# Shaping a nanobody against an Arthrobacter response regulator

The target, a response regulator transcription factor from Arthrobacter (possibly one domain of it): MGTQGRCVVIEEDPDIRGLLCLALSRAGFNVKTESTGAAGVHAVAEDEHVELVTVDVALPDLRGSTVLHALREVSRVPILVISARAEPVDRLTALESGATAYLTKPFRLRELQDLVHTLAPAK

The starting nanobody: QVQLVESGGGLVQPGGSLRLSCAASGFNVEDVIMNWYRQVPGQGLEWVTSIFKSGIILYADSVKGRFTVSRDNPKSTVSLQMNSLKPEDTGVYYCMAIDRRRGLSKHWGQGTQVTVSS

Here is the predicted structure of the unmutated complex.
Amino acid sequence: MGTQGRCVVIEEDPDIRGLLCLALSRAGFNVKTESTGAAGVHAVAEDEHVELVTVDVALPDLRGSTVLHALREVSRVPILVISARAEPVDRLTALESGATAYLTKPFRLRELQDLVHTLAPAK
Amino acid sequence: QVQLVESGGGLVQPGGSLRLSCAASGFNVEDVIMNWYRQVPGQGLEWVTSIFKSGIILYADSVKGRFTVSRDNPKSTVSLQMNSLKPEDTGVYYCMAIDRRRGLSKHWGQGTQVTVSS
Repeated sequence: MGTQGRCVVIEEDPDIRGLLCLALSRAGFNVKTESTGAAGVHAVAEDEHVELVTVDVALPDLRGSTVLHALREVSRVPILVISARAEPVDRLTALESGATAYLTKPFRLRELQDLVHTLAPAK
Repeated sequence: QVQLVESGGGLVQPGGSLRLSCAASGFNVEDVIMNWYRQVPGQGLEWVTSIFKSGIILYADSVKGRFTVSRDNPKSTVSLQMNSLKPEDTGVYYCMAIDRRRGLSKHWGQGTQVTVSS
């Protein structure tokens, strides 16, 4: 069990989901992974111990903005959006929808770990 | 006193339909997240759908396209229209309210049985 609390990872791609789970576990989180936006939002809605959410917005079921709006209805925790879309408008749209930070693919694992440590520091 | 009471369960043939209802008292259904869960034999408790305060609706993949959740705020009810029912939909269906206004609290109904069988 990590020292950072629970992180929910919302990621459709099983390889990226596994990589994120490993990286965030090494950063000290207790990681729960979900492969759809709906399942991910529900996991956050029902668990008051979630302290970080990562959302890869290429989801099969919901638009990224819908996921972000739903997450903000239930939680004020940091939300890191992970996306292959690198245009400034995509970052601004995510932030306006409730994201805390935006990380473009491809990314280095160290960059991810440093960012989440800044967003959700150890207690 | 918060109470949730489910109704509308029964026996239906595969391909059939049922409409479940959840009557809420002691709170406004629009102030919370209203949920349906089911206890499927041999599989534990499974989330089915949620309707958020804002009206955003979420469905589990297993029911998307077949089930429709709705909320009637004046009547303090949430309904689940279940179409194209399959034997794997058999279970006890629970209404559940998630209230996050002052921490997280969960309020469960007693459940209603749905059986899909020939």

The target site spans two helical stretches, A38 to E46 and T66 to V74, with nearby loop residues including D47, E48 and D61. The nanobody's framework residues Y37 and W47 lie against target H42, its CDR2 loop covers target V41, A70, E73 and V74, and its CDR3 reaches the acidic run from target E46 to E48. Numbering is sequential along each chain and follows no antibody scheme.

All structures and binding changes here are computed predictions, not measurements.

## 1. I56N and L58K

Is the I56N, L58K variant better, worse or a tie with the starting design? Far worse, by prediction. Binder I56 rests on target A70 and binder L58 on target A38 and V41. With polar replacements in both CDR2 positions, the nanobody cannot be placed reliably. Losing nonpolar cover over this patch is a likely cause, though neither substitution is tested alone.

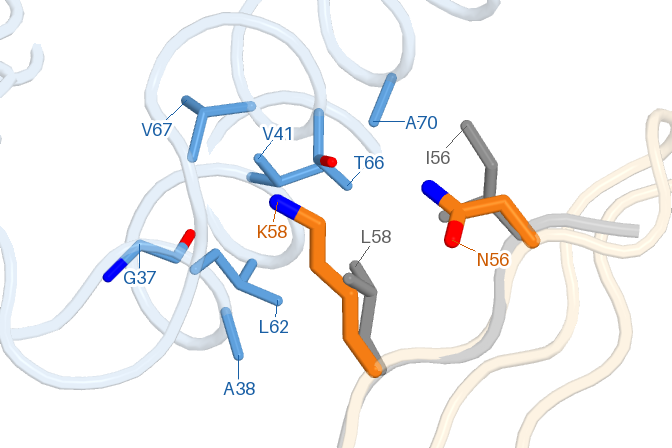
I56N and L58K are laid onto the earlier pose near target A38, V41 and A70, with old side chains gray, new ones orange and target residues blue. In every panel, a dashed line is a polar contact in that particular model; the text counts only contacts that most of the models share.

## 2. F52R and S54Y

How does the F52R, S54Y variant compare with the running best? Predicted binding is far worse. In CDR2, F52 lies against target V41, A70, E73 and V74, while binder S54 hydrogen-bonds to target E73 through both backbone and side chain. The variant has no trustworthy binding arrangement. A charge on a largely nonpolar surface, a bulky ring replacing serine, or both could be responsible.

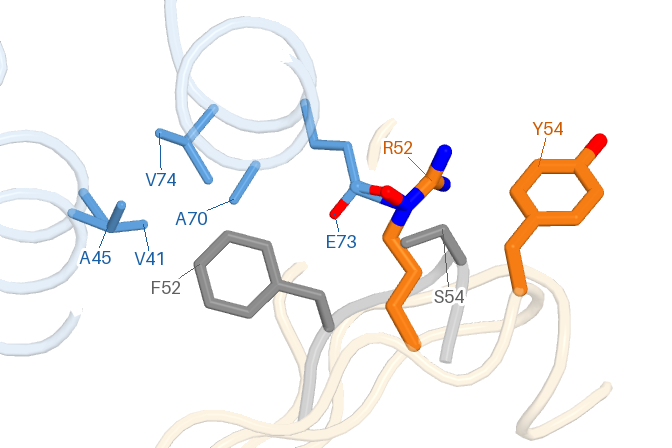
F52R and S54Y are shown with target V41, A70, E73 and V74.

## 3. Y59F and I98V

Do Y59F and I98V cost any binding? Yes, the predicted loss is large. CDR2 position 59 only grazes target A38 with either ring. In CDR3, I98 presses against target E46, whereas the shorter valine just brushes target A45. Binder L104 also loses target D47, although binder Y37 gains a hydrogen bond to target E46 and binder L58 reaches target L62. Looser CDR3 packing may outweigh those gains, but the two substitutions cannot be separated.

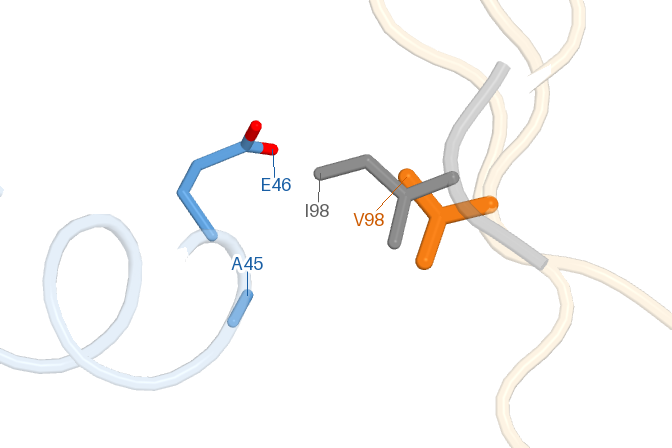
I98V is shown beside target A45 and E46.

## 4. K53R

How is binding affected by K53R? Negatively, in the prediction. This CDR2 position keeps its backbone hydrogen bond to target E73, but arginine loses the packing that lysine makes there. Both are positive, so the difference may lie in side-chain shape.

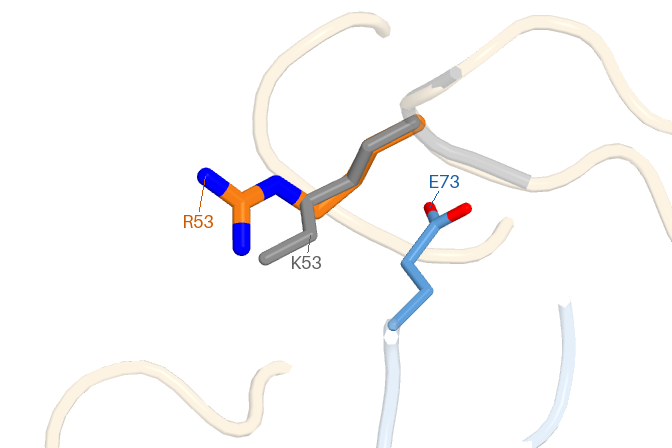
K53R is shown beside target E73.

## 5. I98L

Does the I98L variant rate as better, worse or a tie? A predicted tie. Leucine in CDR3 trades isoleucine's packing on target E46 for light contact with target A45 and E46. Binder K106 loses its packing and hydrogen bond with target E46, while binder I56 and R100 gain target T66 and E48, respectively. These shifts may cancel out, and the starting design remains the running best.

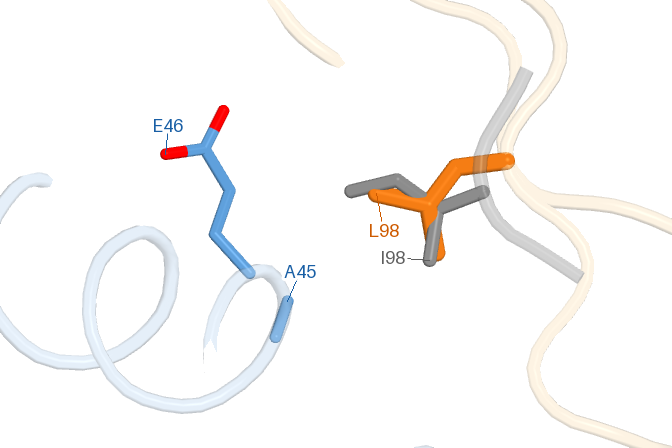
I98L is shown with target A45 and E46.

## 6. I56V

Is the I56V variant better, worse or the same as the running best? Its computed binding is far worse. Valine is only one carbon smaller, yet this CDR2 residue goes from resting on target A70 to having no lasting contact. Nonpolar character alone seems insufficient here: the side chain also needs reach.

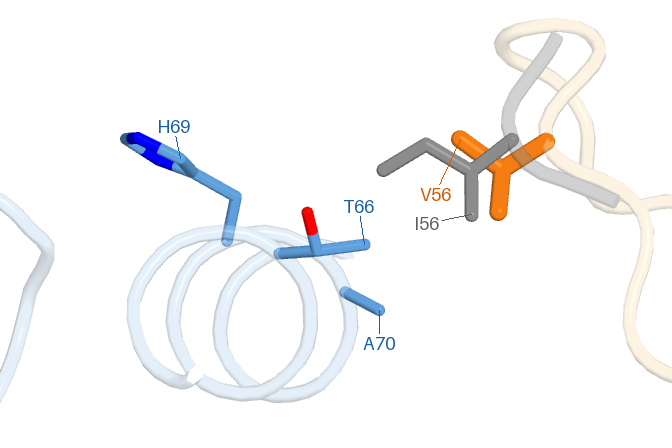
I56V is shown near target T66, H69 and A70.

## 7. R102K

Does R102K cost anything in binding? Yes, predicted binding falls. Neither arginine nor lysine at this CDR3 position keeps in touch with the target, so the contacts do not explain the loss.

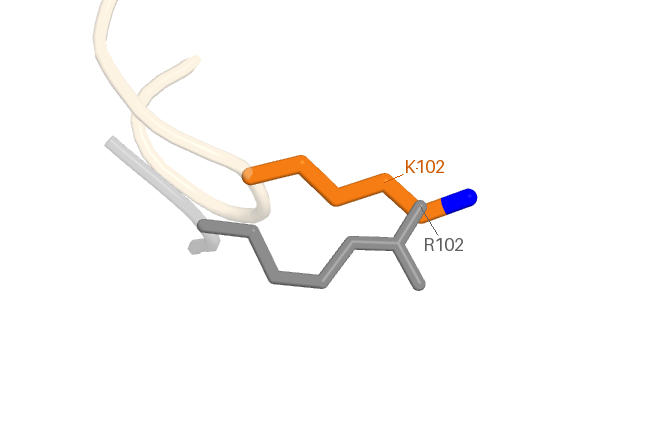
R102K is shown with no target residue close enough to draw.

## 8. F52Q and L104Y

How is binding affected by F52Q and L104Y? Hardly at all, as modelled. Binder Q52 gives up target V41 and V74, but keeps target A70 and E73 and adds a hydrogen bond to that alanine's backbone. In CDR3, L104 lies along target E46 to E48 and hydrogen-bonds to E48; tyrosine packs only on target E48 and bonds instead to the backbone of target A45 and E46. New polar contacts may offset lost packing, helped by binder I33 settling on target V74. Neither substitution is kept.

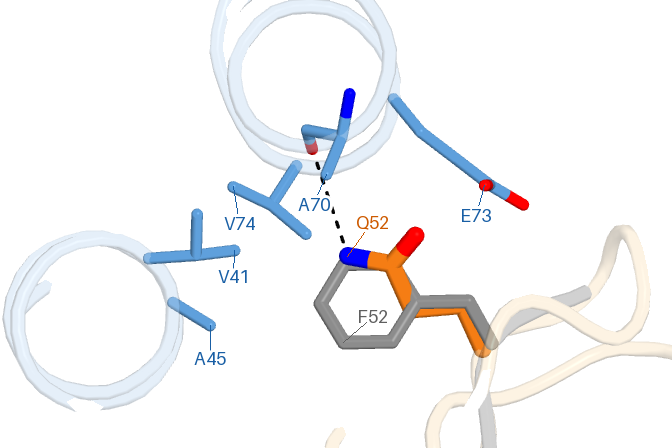
F52Q is shown with target V41, A70, E73 and V74.

## 9. F52R and Y59R

Better, worse or a tie: which describes the F52R, Y59R variant? It is predicted to be far worse. Arginines replace the CDR2 ring covering target V41, A70, E73 and V74 and the tyrosine skimming target A38, and no dependable pose emerges. Both variants containing F52R fare this way, which casts suspicion on it without isolating it.

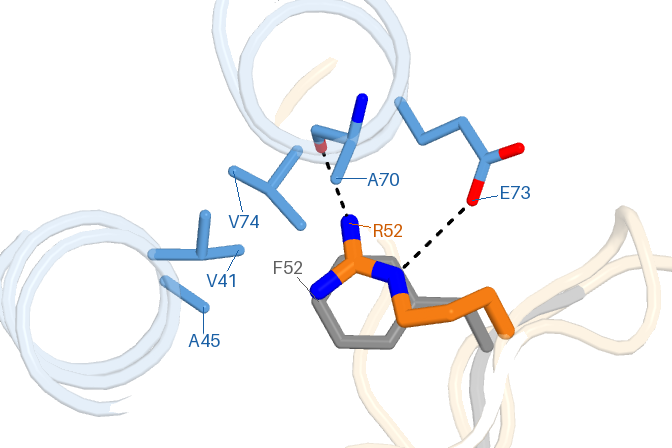
F52R is shown with target V41, A70, E73 and V74.

## 10. F52L and I98L

How does the F52L, I98L variant compare with the running best? Predicted binding is better, and both substitutions carry forward. Binder L52 releases target V41 but holds target A70, E73 and V74. Binder position 98 shifts its packing from target E46 to A45, and binder K106 loses its packing and hydrogen bond with target E46. Since I98L alone ties, F52L appears to supply the gain, by itself or in concert with L98. A flexible leucine may fit this helix surface better than a flat ring.

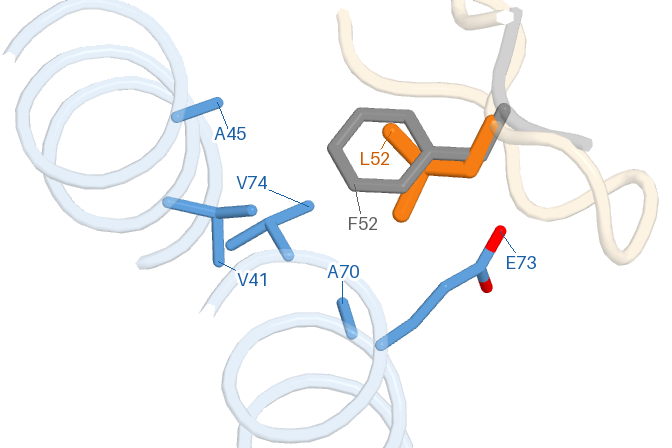
F52L is shown with target V41, A70, E73 and V74.

## 11. L98F

Is there any binding cost to L98F? Yes, a large one is predicted. Phenylalanine meets target A45 just as leucine does, but the surrounding CDR3 contacts change. Binder L104 loses its packing on target E46 and E48, while binder R100 gains target E48 and binder R101 gains target R72 and V74. The larger ring may push the loop into a less favorable arrangement.

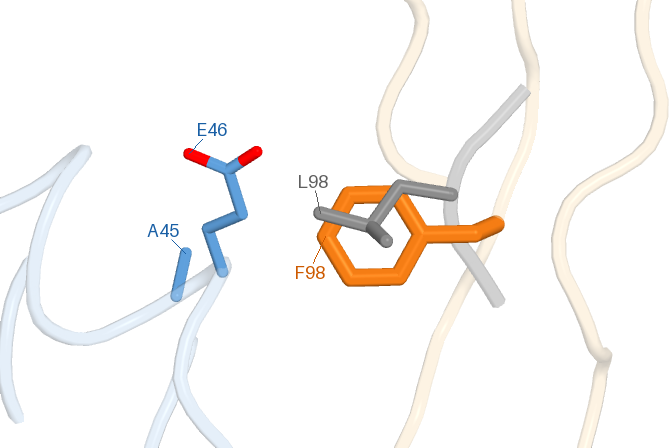
L98F is shown beside target A45 and E46.

## 12. I33M

What does I33M do to binding? It improves it, by prediction, and joins the running best. In CDR1, isoleucine only skims target A45 and V74, whereas methionine packs against target A45. Its longer, unbranched chain plausibly fills the space above that small alanine. Elsewhere, binder K106 regains its hydrogen bond to the backbone of target E46, while binder L104 loses its packing on that glutamate.

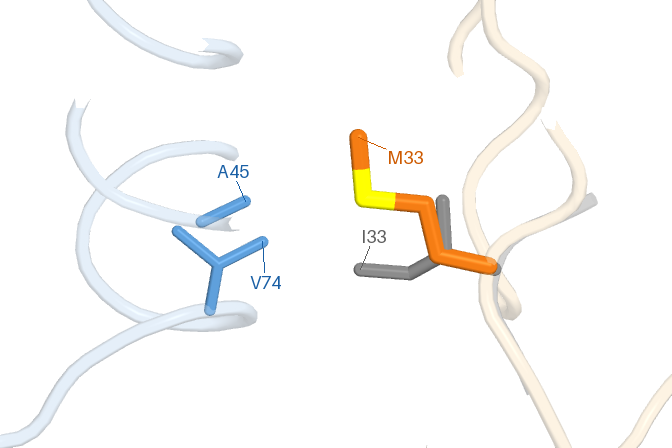
I33M is shown with target A45 and V74.

## 13. L52A

Would you call the L52A variant better, worse or a tie? Far worse in predicted binding. Binder L52 covers target A70, E73 and V74, while alanine scarcely reaches target E73. Binder R100 picks up target V74, but apparently cannot make up for the gap left in CDR2.

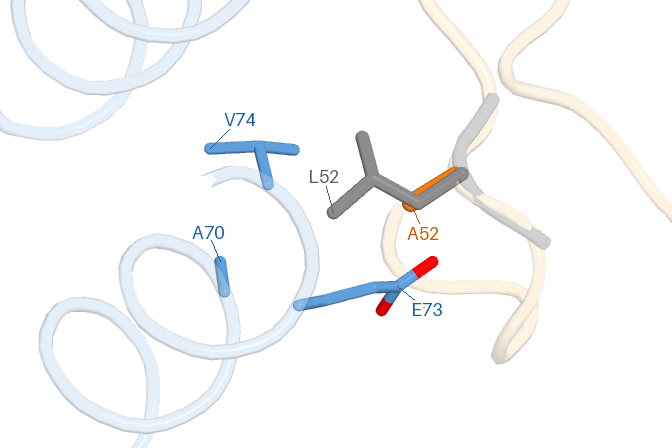
L52A is shown with target A70, E73 and V74.

## 14. M33G and K53A

Is the M33G, K53A variant better, worse or the same as the running best? It is computed to be far worse. Glycine removes binder M33's contact with target A45, while binder A53 preserves the backbone hydrogen bond to target E73. Binder I56 also loses target T66, though binder Y37 and R100 gain contacts with target E46 and V74, respectively. The missing methionine is the likelier cause, but the pairing leaves this uncertain.

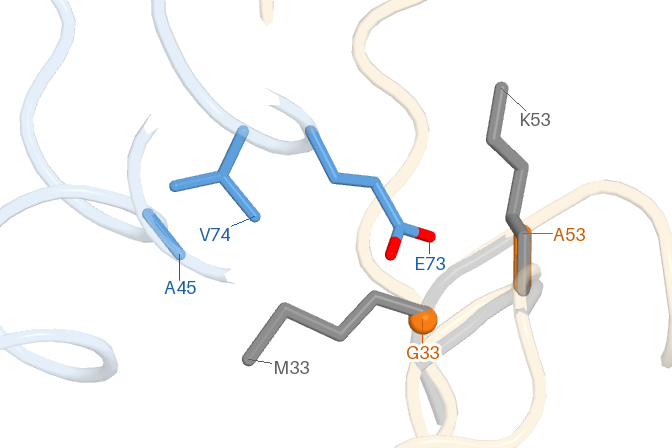
M33G and K53A are shown with target A45, E73 and V74.

## 15. K53N and Y59V

Do K53N and Y59V cost any binding? No, predicted binding holds about level. In CDR2, N53 retains the backbone bond to target E73, and V59 grazes target A38 as tyrosine does. Binder K64 loses its hydrogen bond to target D61, while binder M33, R100 and L104 gain packing on target H42, V74 and E46, respectively. Neither original side chain seems essential, but the running best is unchanged.

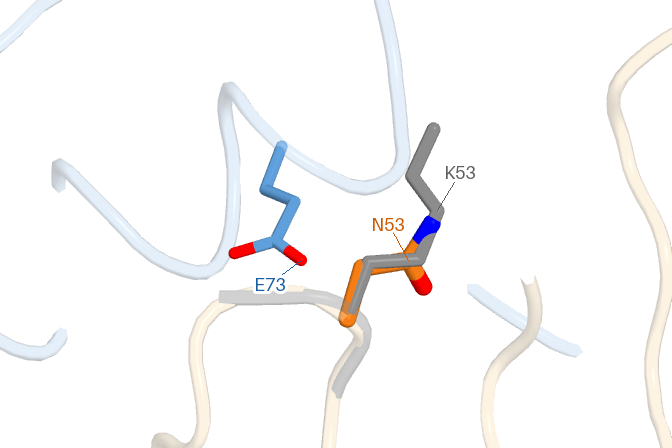
K53N is shown beside target E73.

## The best design and what this target wants

The best design carries I33M, F52L and I98L: QVQLVESGGGLVQPGGSLRLSCAASGFNVEDVMMNWYRQVPGQGLEWVTSILKSGIILYADSVKGRFTVSRDNPKSTVSLQMNSLKPEDTGVYYCMALDRRRGLSKHWGQGTQVTVSS

It is predicted to bind far better than the start, with a confidently modelled interface.

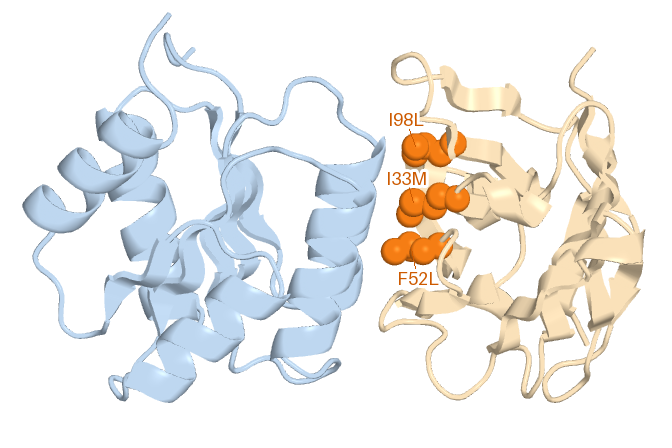
The whole complex shows the target in pale blue and the nanobody in pale orange, with I33M, F52L and I98L as orange spheres.

The predictions favor closely sized nonpolar side chains over the target's helices. Binder L52 covers target A70, E73 and V74, binder I56 reaches target T66 and A70, binder L58 meets target A38 and V41, and binder M33 and L98 share target A45. The framework aromatics Y37 and W47 hold target H42, though neither is varied.

Polar contacts complete the interface. Binder S54 and the backbone at position 53 bond to target E73, binder R100 to the backbone of target A45 and V74, and binder K106 forms a salt bridge with target E46.

The predictions disfavor shrinking binder position 52 to alanine or 56 to valine, and enlarging 98 to phenylalanine. Paired substitutions also warn, less directly, against glycine at 33 and positive charge at 52 or 58. Even exchanging lysine and arginine, at 53 or 102, lowers predicted binding.